Scientist: The target is a TIGR02646 family protein: MRHVVKKAEPQALRDWKSSNQQSPQNLNYSNLPSDVRNQVRAALLNEQGHLCAYTLRRIRSITDCHIEHIRPQNTNPELDLDYANMAACFPKDGGDKSSGYGAPIKGGQGISLNENFISPHEASTNNRFLYNSKGEVSASDHDVAALGTINILQLCHKQLVELRRTAIEAHGLTIQRSTTRKSKKLKSAAEARRFAREVLQPDSNGQLEPFCVVLAQVALKYADNEEARARRIRSQ

The starting minibinder is: MSEDERELERLRKEIREAINLILALADMAEPKAKLMLRDGDYEKYGEAILLFYGKIVGYAKELRRALREYRRVRRRYRRRRGR

All structures and effects on binding discussed here are computed, not measured.

What does L21N/R38L do to the binder?

Colleague: It is expected to reduce affinity. Binder Leu21 rests against target Gln159 and Leu163, whereas Asn21 only grazes Gln159. Binder Arg38 had little contact to lose, so the missing hydrophobic contact at position 21 is the likelier cause. The starting design remains our template.

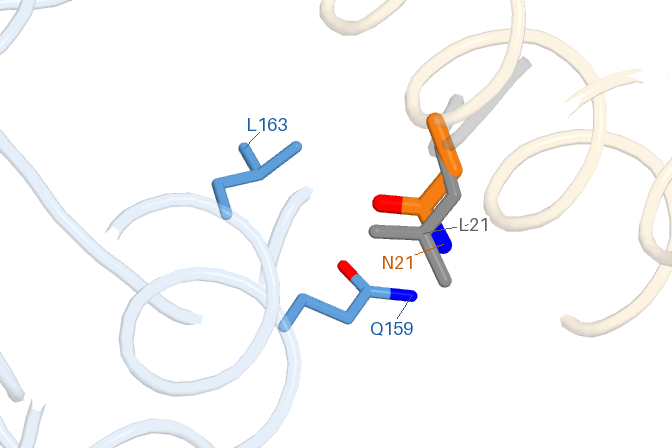
L21N is shown near target Gln159 and Leu163, with the old side chain gray, the new one orange and target residues blue. Throughout, dashed lines are the polar contacts of just the one model drawn; the discussion ignores those that don't recur across predictions.

Scientist: What about D27K/F52W?

Colleague: That candidate is predicted to bind far more weakly, and it cannot be placed reliably on the target. In the template, Asp27 forms a salt bridge with target Arg60, and Phe52 covers target Thr166 and Ala170. Charge repulsion, crowding by tryptophan, or both could be responsible.

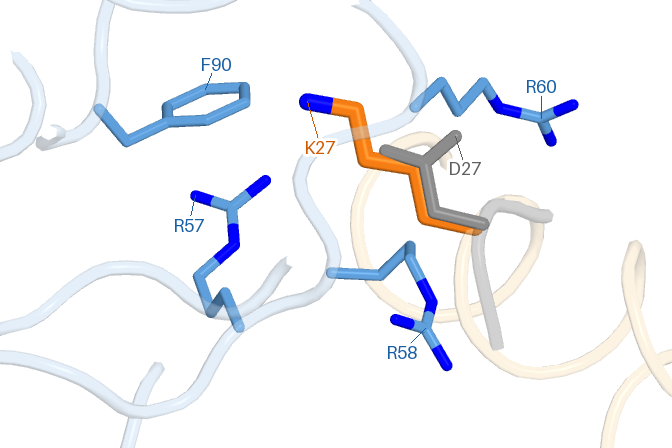
D27K is overlaid on the template's pose near target Arg57, Arg58, Arg60 and Phe90.

Scientist: And E43L/L51F?

Colleague: The pair is predicted to be neutral and is not kept. Binder Phe51 meets target Thr166, Glu169 and Ala170 just as leucine does, while position 43 makes no lasting contact either way. The ring seems tolerated without adding anything.

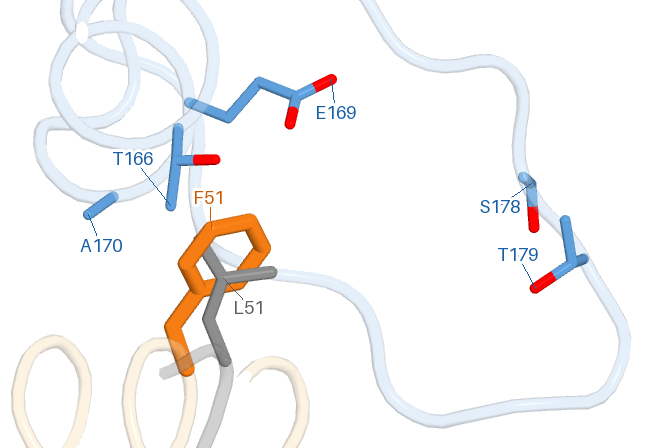
L51F is shown with target Thr166, Glu169, Ala170, Ser178 and Thr179.

Scientist: How does A48H/L50Y fare?

Colleague: It is predicted to be deleterious. Binder His48 keeps alanine's contact with target Ala170, hydrogen-bonds to its backbone and reaches His171, while position 50 stays off the interface. However, binder Asn20 and Lys32 lose hydrogen bonds to target Asp96 and His171, respectively, so accommodating histidine may cost more than it gains.

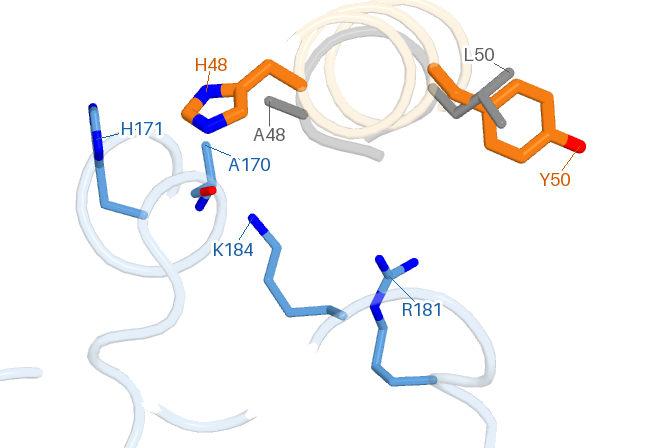
A48H/L50Y is shown with target Ala170, His171, Arg181 and Lys184.

Scientist: What happens with E17V/A26V?

Colleague: Affinity is expected to stay about the same, so the template stands. Binder Val17 still touches target Gln159 but lacks glutamate's salt bridge to Lys158. Binder position 26 loses its backbone hydrogen bond to target Arg60. Neither polar link appears essential.

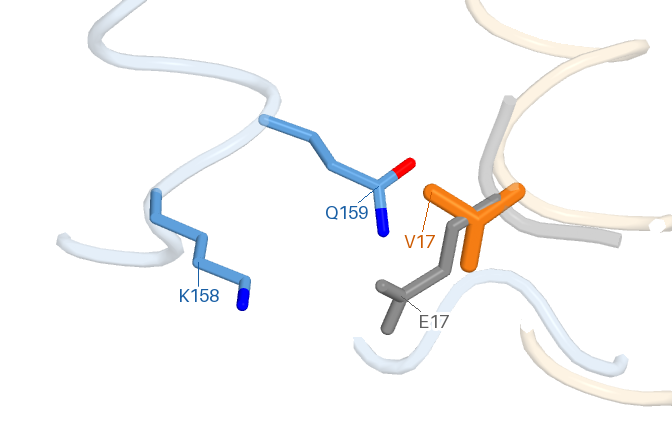
E17V is shown beside target Lys158 and Gln159.

Scientist: How about K32L/E43Q?

Colleague: Weaker binding is predicted. Binder Lys32 hydrogen-bonds to target His171 and pairs with the negatively charged Glu209. Leucine can do neither and merely brushes His171. With binder position 43 making no stable contact, those losses probably explain the result.

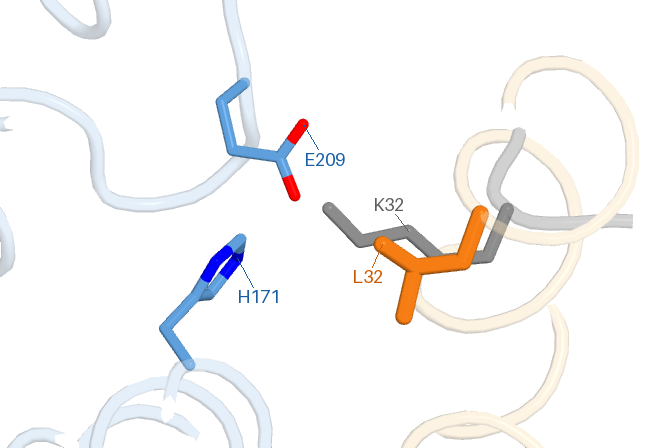
K32L is shown beside target His171 and Glu209.

Scientist: What does A24K/P31R do?

Colleague: It is expected to reduce affinity sharply, leaving no dependable model of the complex. Binder Ala24 sits against target Leu163, where a long, charged side chain may not fit. Binder Pro31 lies near target Arg58, so an arginine there could also cause repulsion.

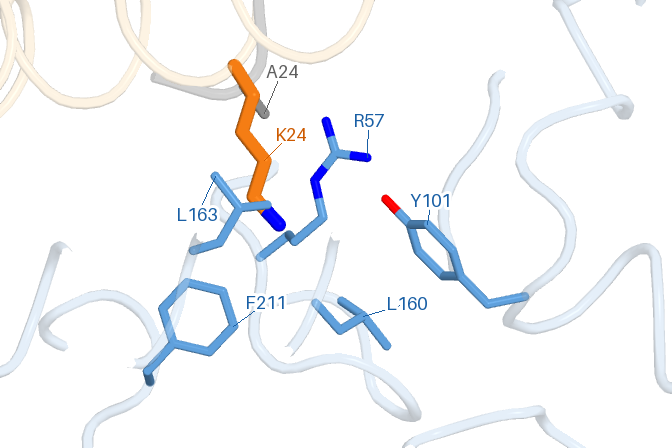
A24K is overlaid on the template's pose among target Arg57, Tyr101, Leu160, Leu163 and Phe211.

Scientist: And the candidate with L21T/F52M?

Colleague: It is predicted to bind more weakly. Binder Thr21 hydrogen-bonds to target Gln159 but gives up leucine's contact with Leu163. Binder Met52 only skims target Thr166, where phenylalanine covered both Thr166 and Ala170. Both changes thin the packing, so either could contribute.

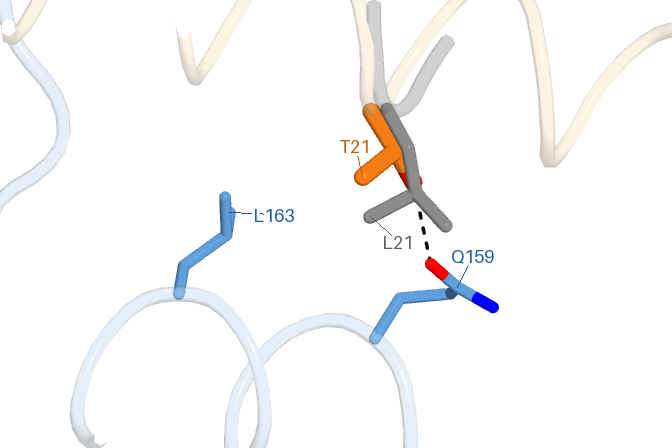
L21T is shown with target Gln159 and Leu163.

Scientist: What comes of E17W/E47D?

Colleague: The predicted effect is neutral, and neither change is retained. Binder Trp17 lies against target Lys158 and Gln159, trading the salt bridge for packing and a backbone hydrogen bond. Shortening binder Glu47 removes only marginal contacts. Position 17 again looks permissive.

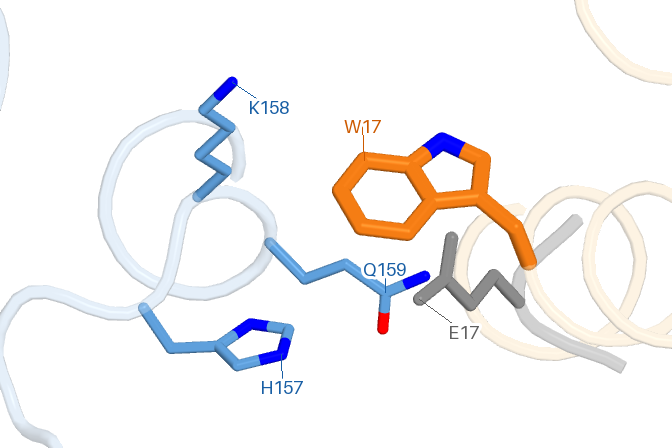
E17W is shown with target His157, Lys158 and Gln159.

Scientist: What about M28R/Y59R?

Colleague: This pair is predicted to be strongly deleterious, and no trustworthy bound arrangement emerges. Binder Met28 occupies a hydrophobic patch formed by target Leu163, Ala167 and Phe211, where burying a charge would probably be costly. The hydrogen-bond partner of target Glu162, binder Tyr59, is replaced too, so the effects cannot be separated.

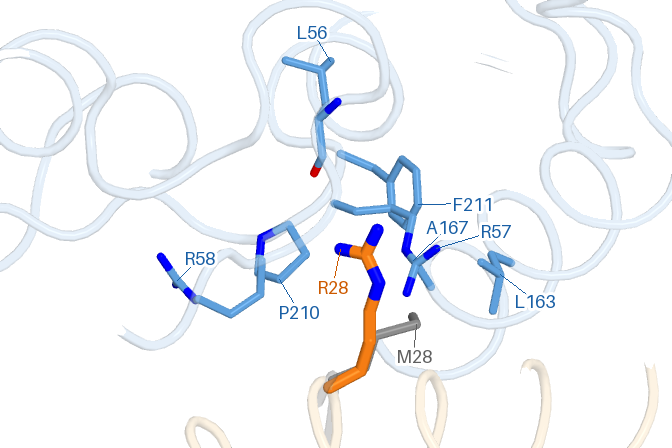
M28R is overlaid on the template's pose among target Leu56, Arg57, Arg58, Leu163, Ala167, Pro210 and Phe211.

Scientist: And M28F/E43D?

Colleague: Reduced affinity is expected. Binder Phe28 keeps methionine's partners and adds target Pro210, while position 43 remains unengaged. Elsewhere, binder Asn20 loses its bond to target Asp96, and binder Leu51 loses contact with target Thr166. Perhaps the rigid ring fits less well than flexible methionine.

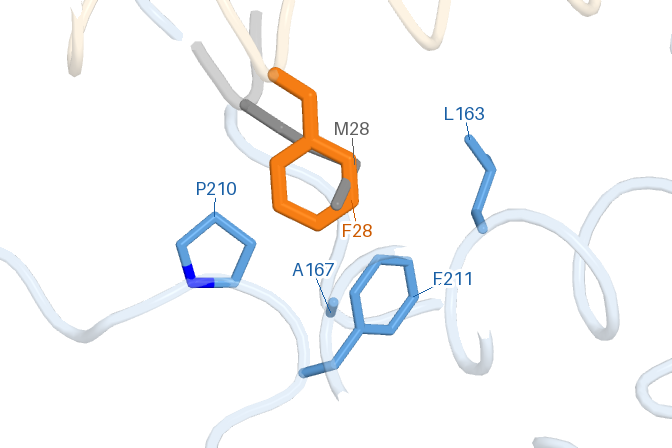
M28F is shown with target Leu163, Ala167, Pro210 and Phe211.

Scientist: How does L23Q/K44F fare?

Colleague: It is expected to enhance affinity and becomes the template. Binder Lys44 had no lasting contact, but Phe44 settles against target His171 and Lys185. Position 23 stays off the interface, so the new aromatic packing is the likelier source of the gain, despite some polar links lost elsewhere.

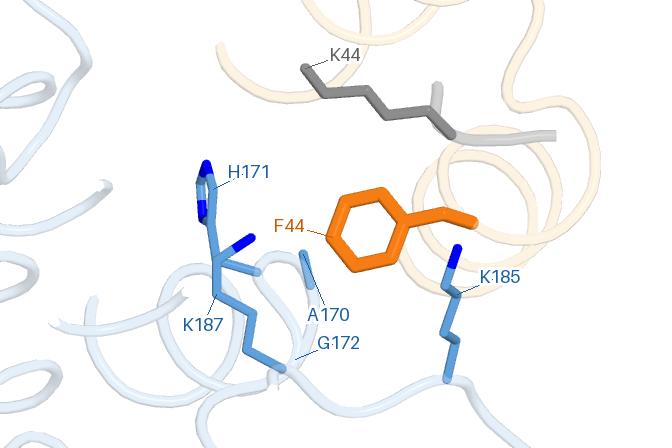
K44F is shown with target Ala170, His171, Gly172, Lys185 and Lys187.

Scientist: What does F44W/Y59F do on that template?

Colleague: The candidate is predicted to bind more weakly. Binder Trp44 lies along target Lys185, Leu186 and Lys187, leaving His171, and binder Asp41 loses its salt bridge to target Lys185. Binder position 59 only grazes target Glu162 before and after. This suggests that where the ring sits matters more than its size.

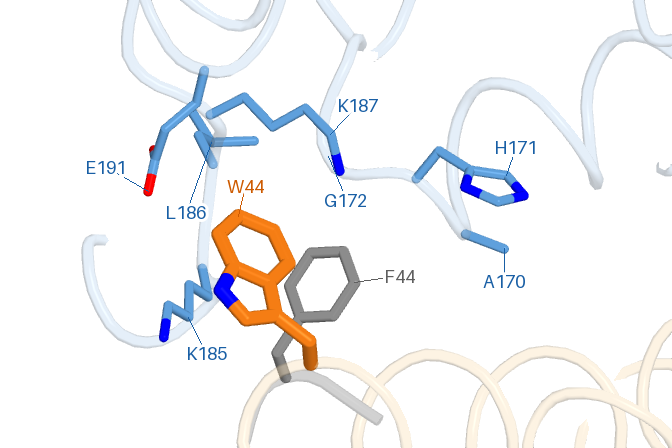
F44W is shown with target Ala170, His171, Gly172, Lys185, Leu186, Lys187 and Glu191.

Scientist: How about D27V/P31H?

Colleague: It is predicted to be neutral, leaving the template as it is. Binder Val27 still touches target Arg58 and Arg60 but loses the salt bridge. Binder His31, unlike proline, hydrogen-bonds to target Arg58 and Glu209 and meets Pro210. Gains and losses may cancel.

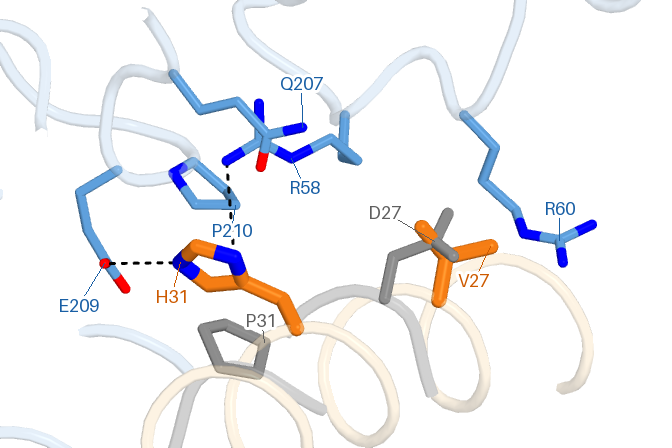
D27V/P31H is shown with target Arg58, Arg60, Gln207, Glu209 and Pro210.

Scientist: And L21M/L25H?

Colleague: Tighter binding is predicted, and both changes join the template. Binder Met21 keeps leucine's contacts with target Gln159 and Leu163 and also reaches Glu162. Binder His25 meets target Leu163 and Thr166, as leucine did. Methionine's longer reach may help, though neither change is seen alone.

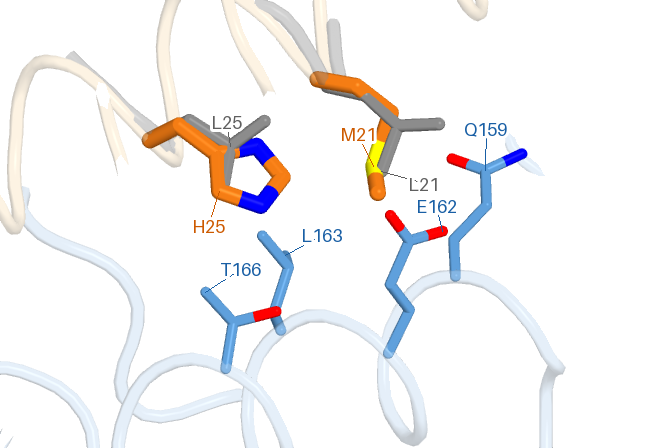
L21M/L25H is shown with target Gln159, Glu162, Leu163 and Thr166.

Scientist: What happens with K32R/K55N?

Colleague: That combination is predicted to be deleterious. Binder Arg32 preserves lysine's interactions and adds contacts with target Ala167 and Ala170. Binder Asn55, however, loses lysine's salt bridge to target Glu162 and scarcely reaches Thr166, which plausibly outweighs those additions.

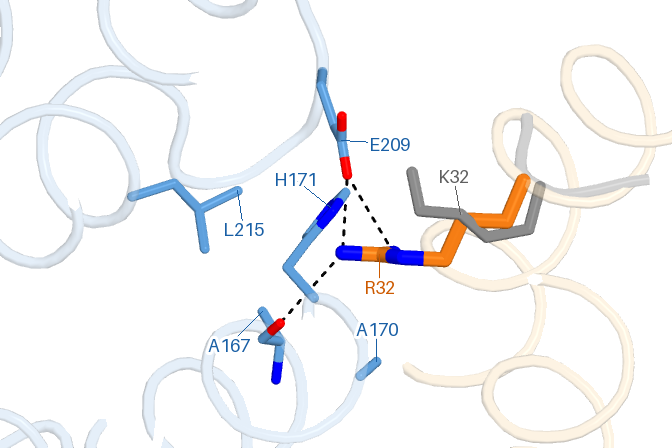
K32R is shown with target Ala167, Ala170, His171, Glu209 and Leu215.

Scientist: What about M21K/F44D?

Colleague: It is expected to reduce affinity greatly. Binder Lys21 retains only target Gln159, losing Glu162 and Leu163, and binder Asp44 loses the ring's contact with target His171. Charged side chains appear to be poor substitutes for nonpolar packing at one or both sites.

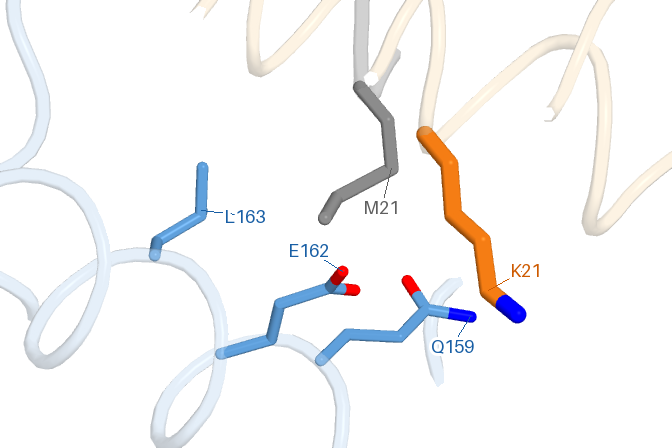
M21K is shown with target Gln159, Glu162 and Leu163.

Scientist: Which design is best overall?

Colleague: The one carrying L21M/L23Q/L25H/K44F. It is predicted to bind far more tightly than the starting design, with a confidently modelled interface.

Its sequence is: MSEDERELERLRKEIREAINMIQAHADMAEPKAKLMLRDGDYEFYGEAILLFYGKIVGYAKELRRALREYRRVRRRYRRRRGR

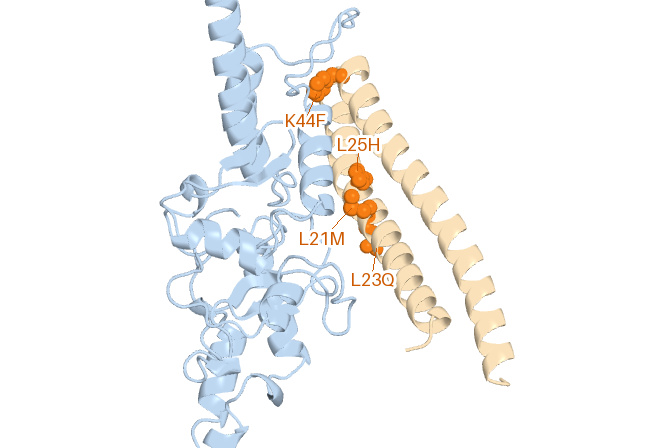
The final complex is shown with the target pale blue, the binder pale orange and the side chains changed from the start as orange spheres.

Scientist: So what does this target want from a binder?

Colleague: The predictions favor close, largely nonpolar packing along the target helix from Gln159 to His171, though paired changes make each position's preference an inference. On the binder's first helix, that means methionine at 21 and 28, a small alanine at 24, and histidine or leucine at 25, all around target Leu163. On the second, it means Phe44 against target His171, with Ala48, Leu51 or Phe51, and Phe52 around target Ala170.

Around that core, they favor positive side chains at binder positions 32 and 55, facing target Glu209 and Glu162, respectively. Binder position 17 is tolerant, and Asp27 can give way to valine, at least alongside His31.

They argue against charges at binder positions 21, 24, 28 and 44, short polar residues at 21, and positive residues facing target Arg58 and Arg60. Bulkier side chains at binder positions 28, 44, 48 and 52 also warrant caution, since added contacts often come without any predicted gain in affinity.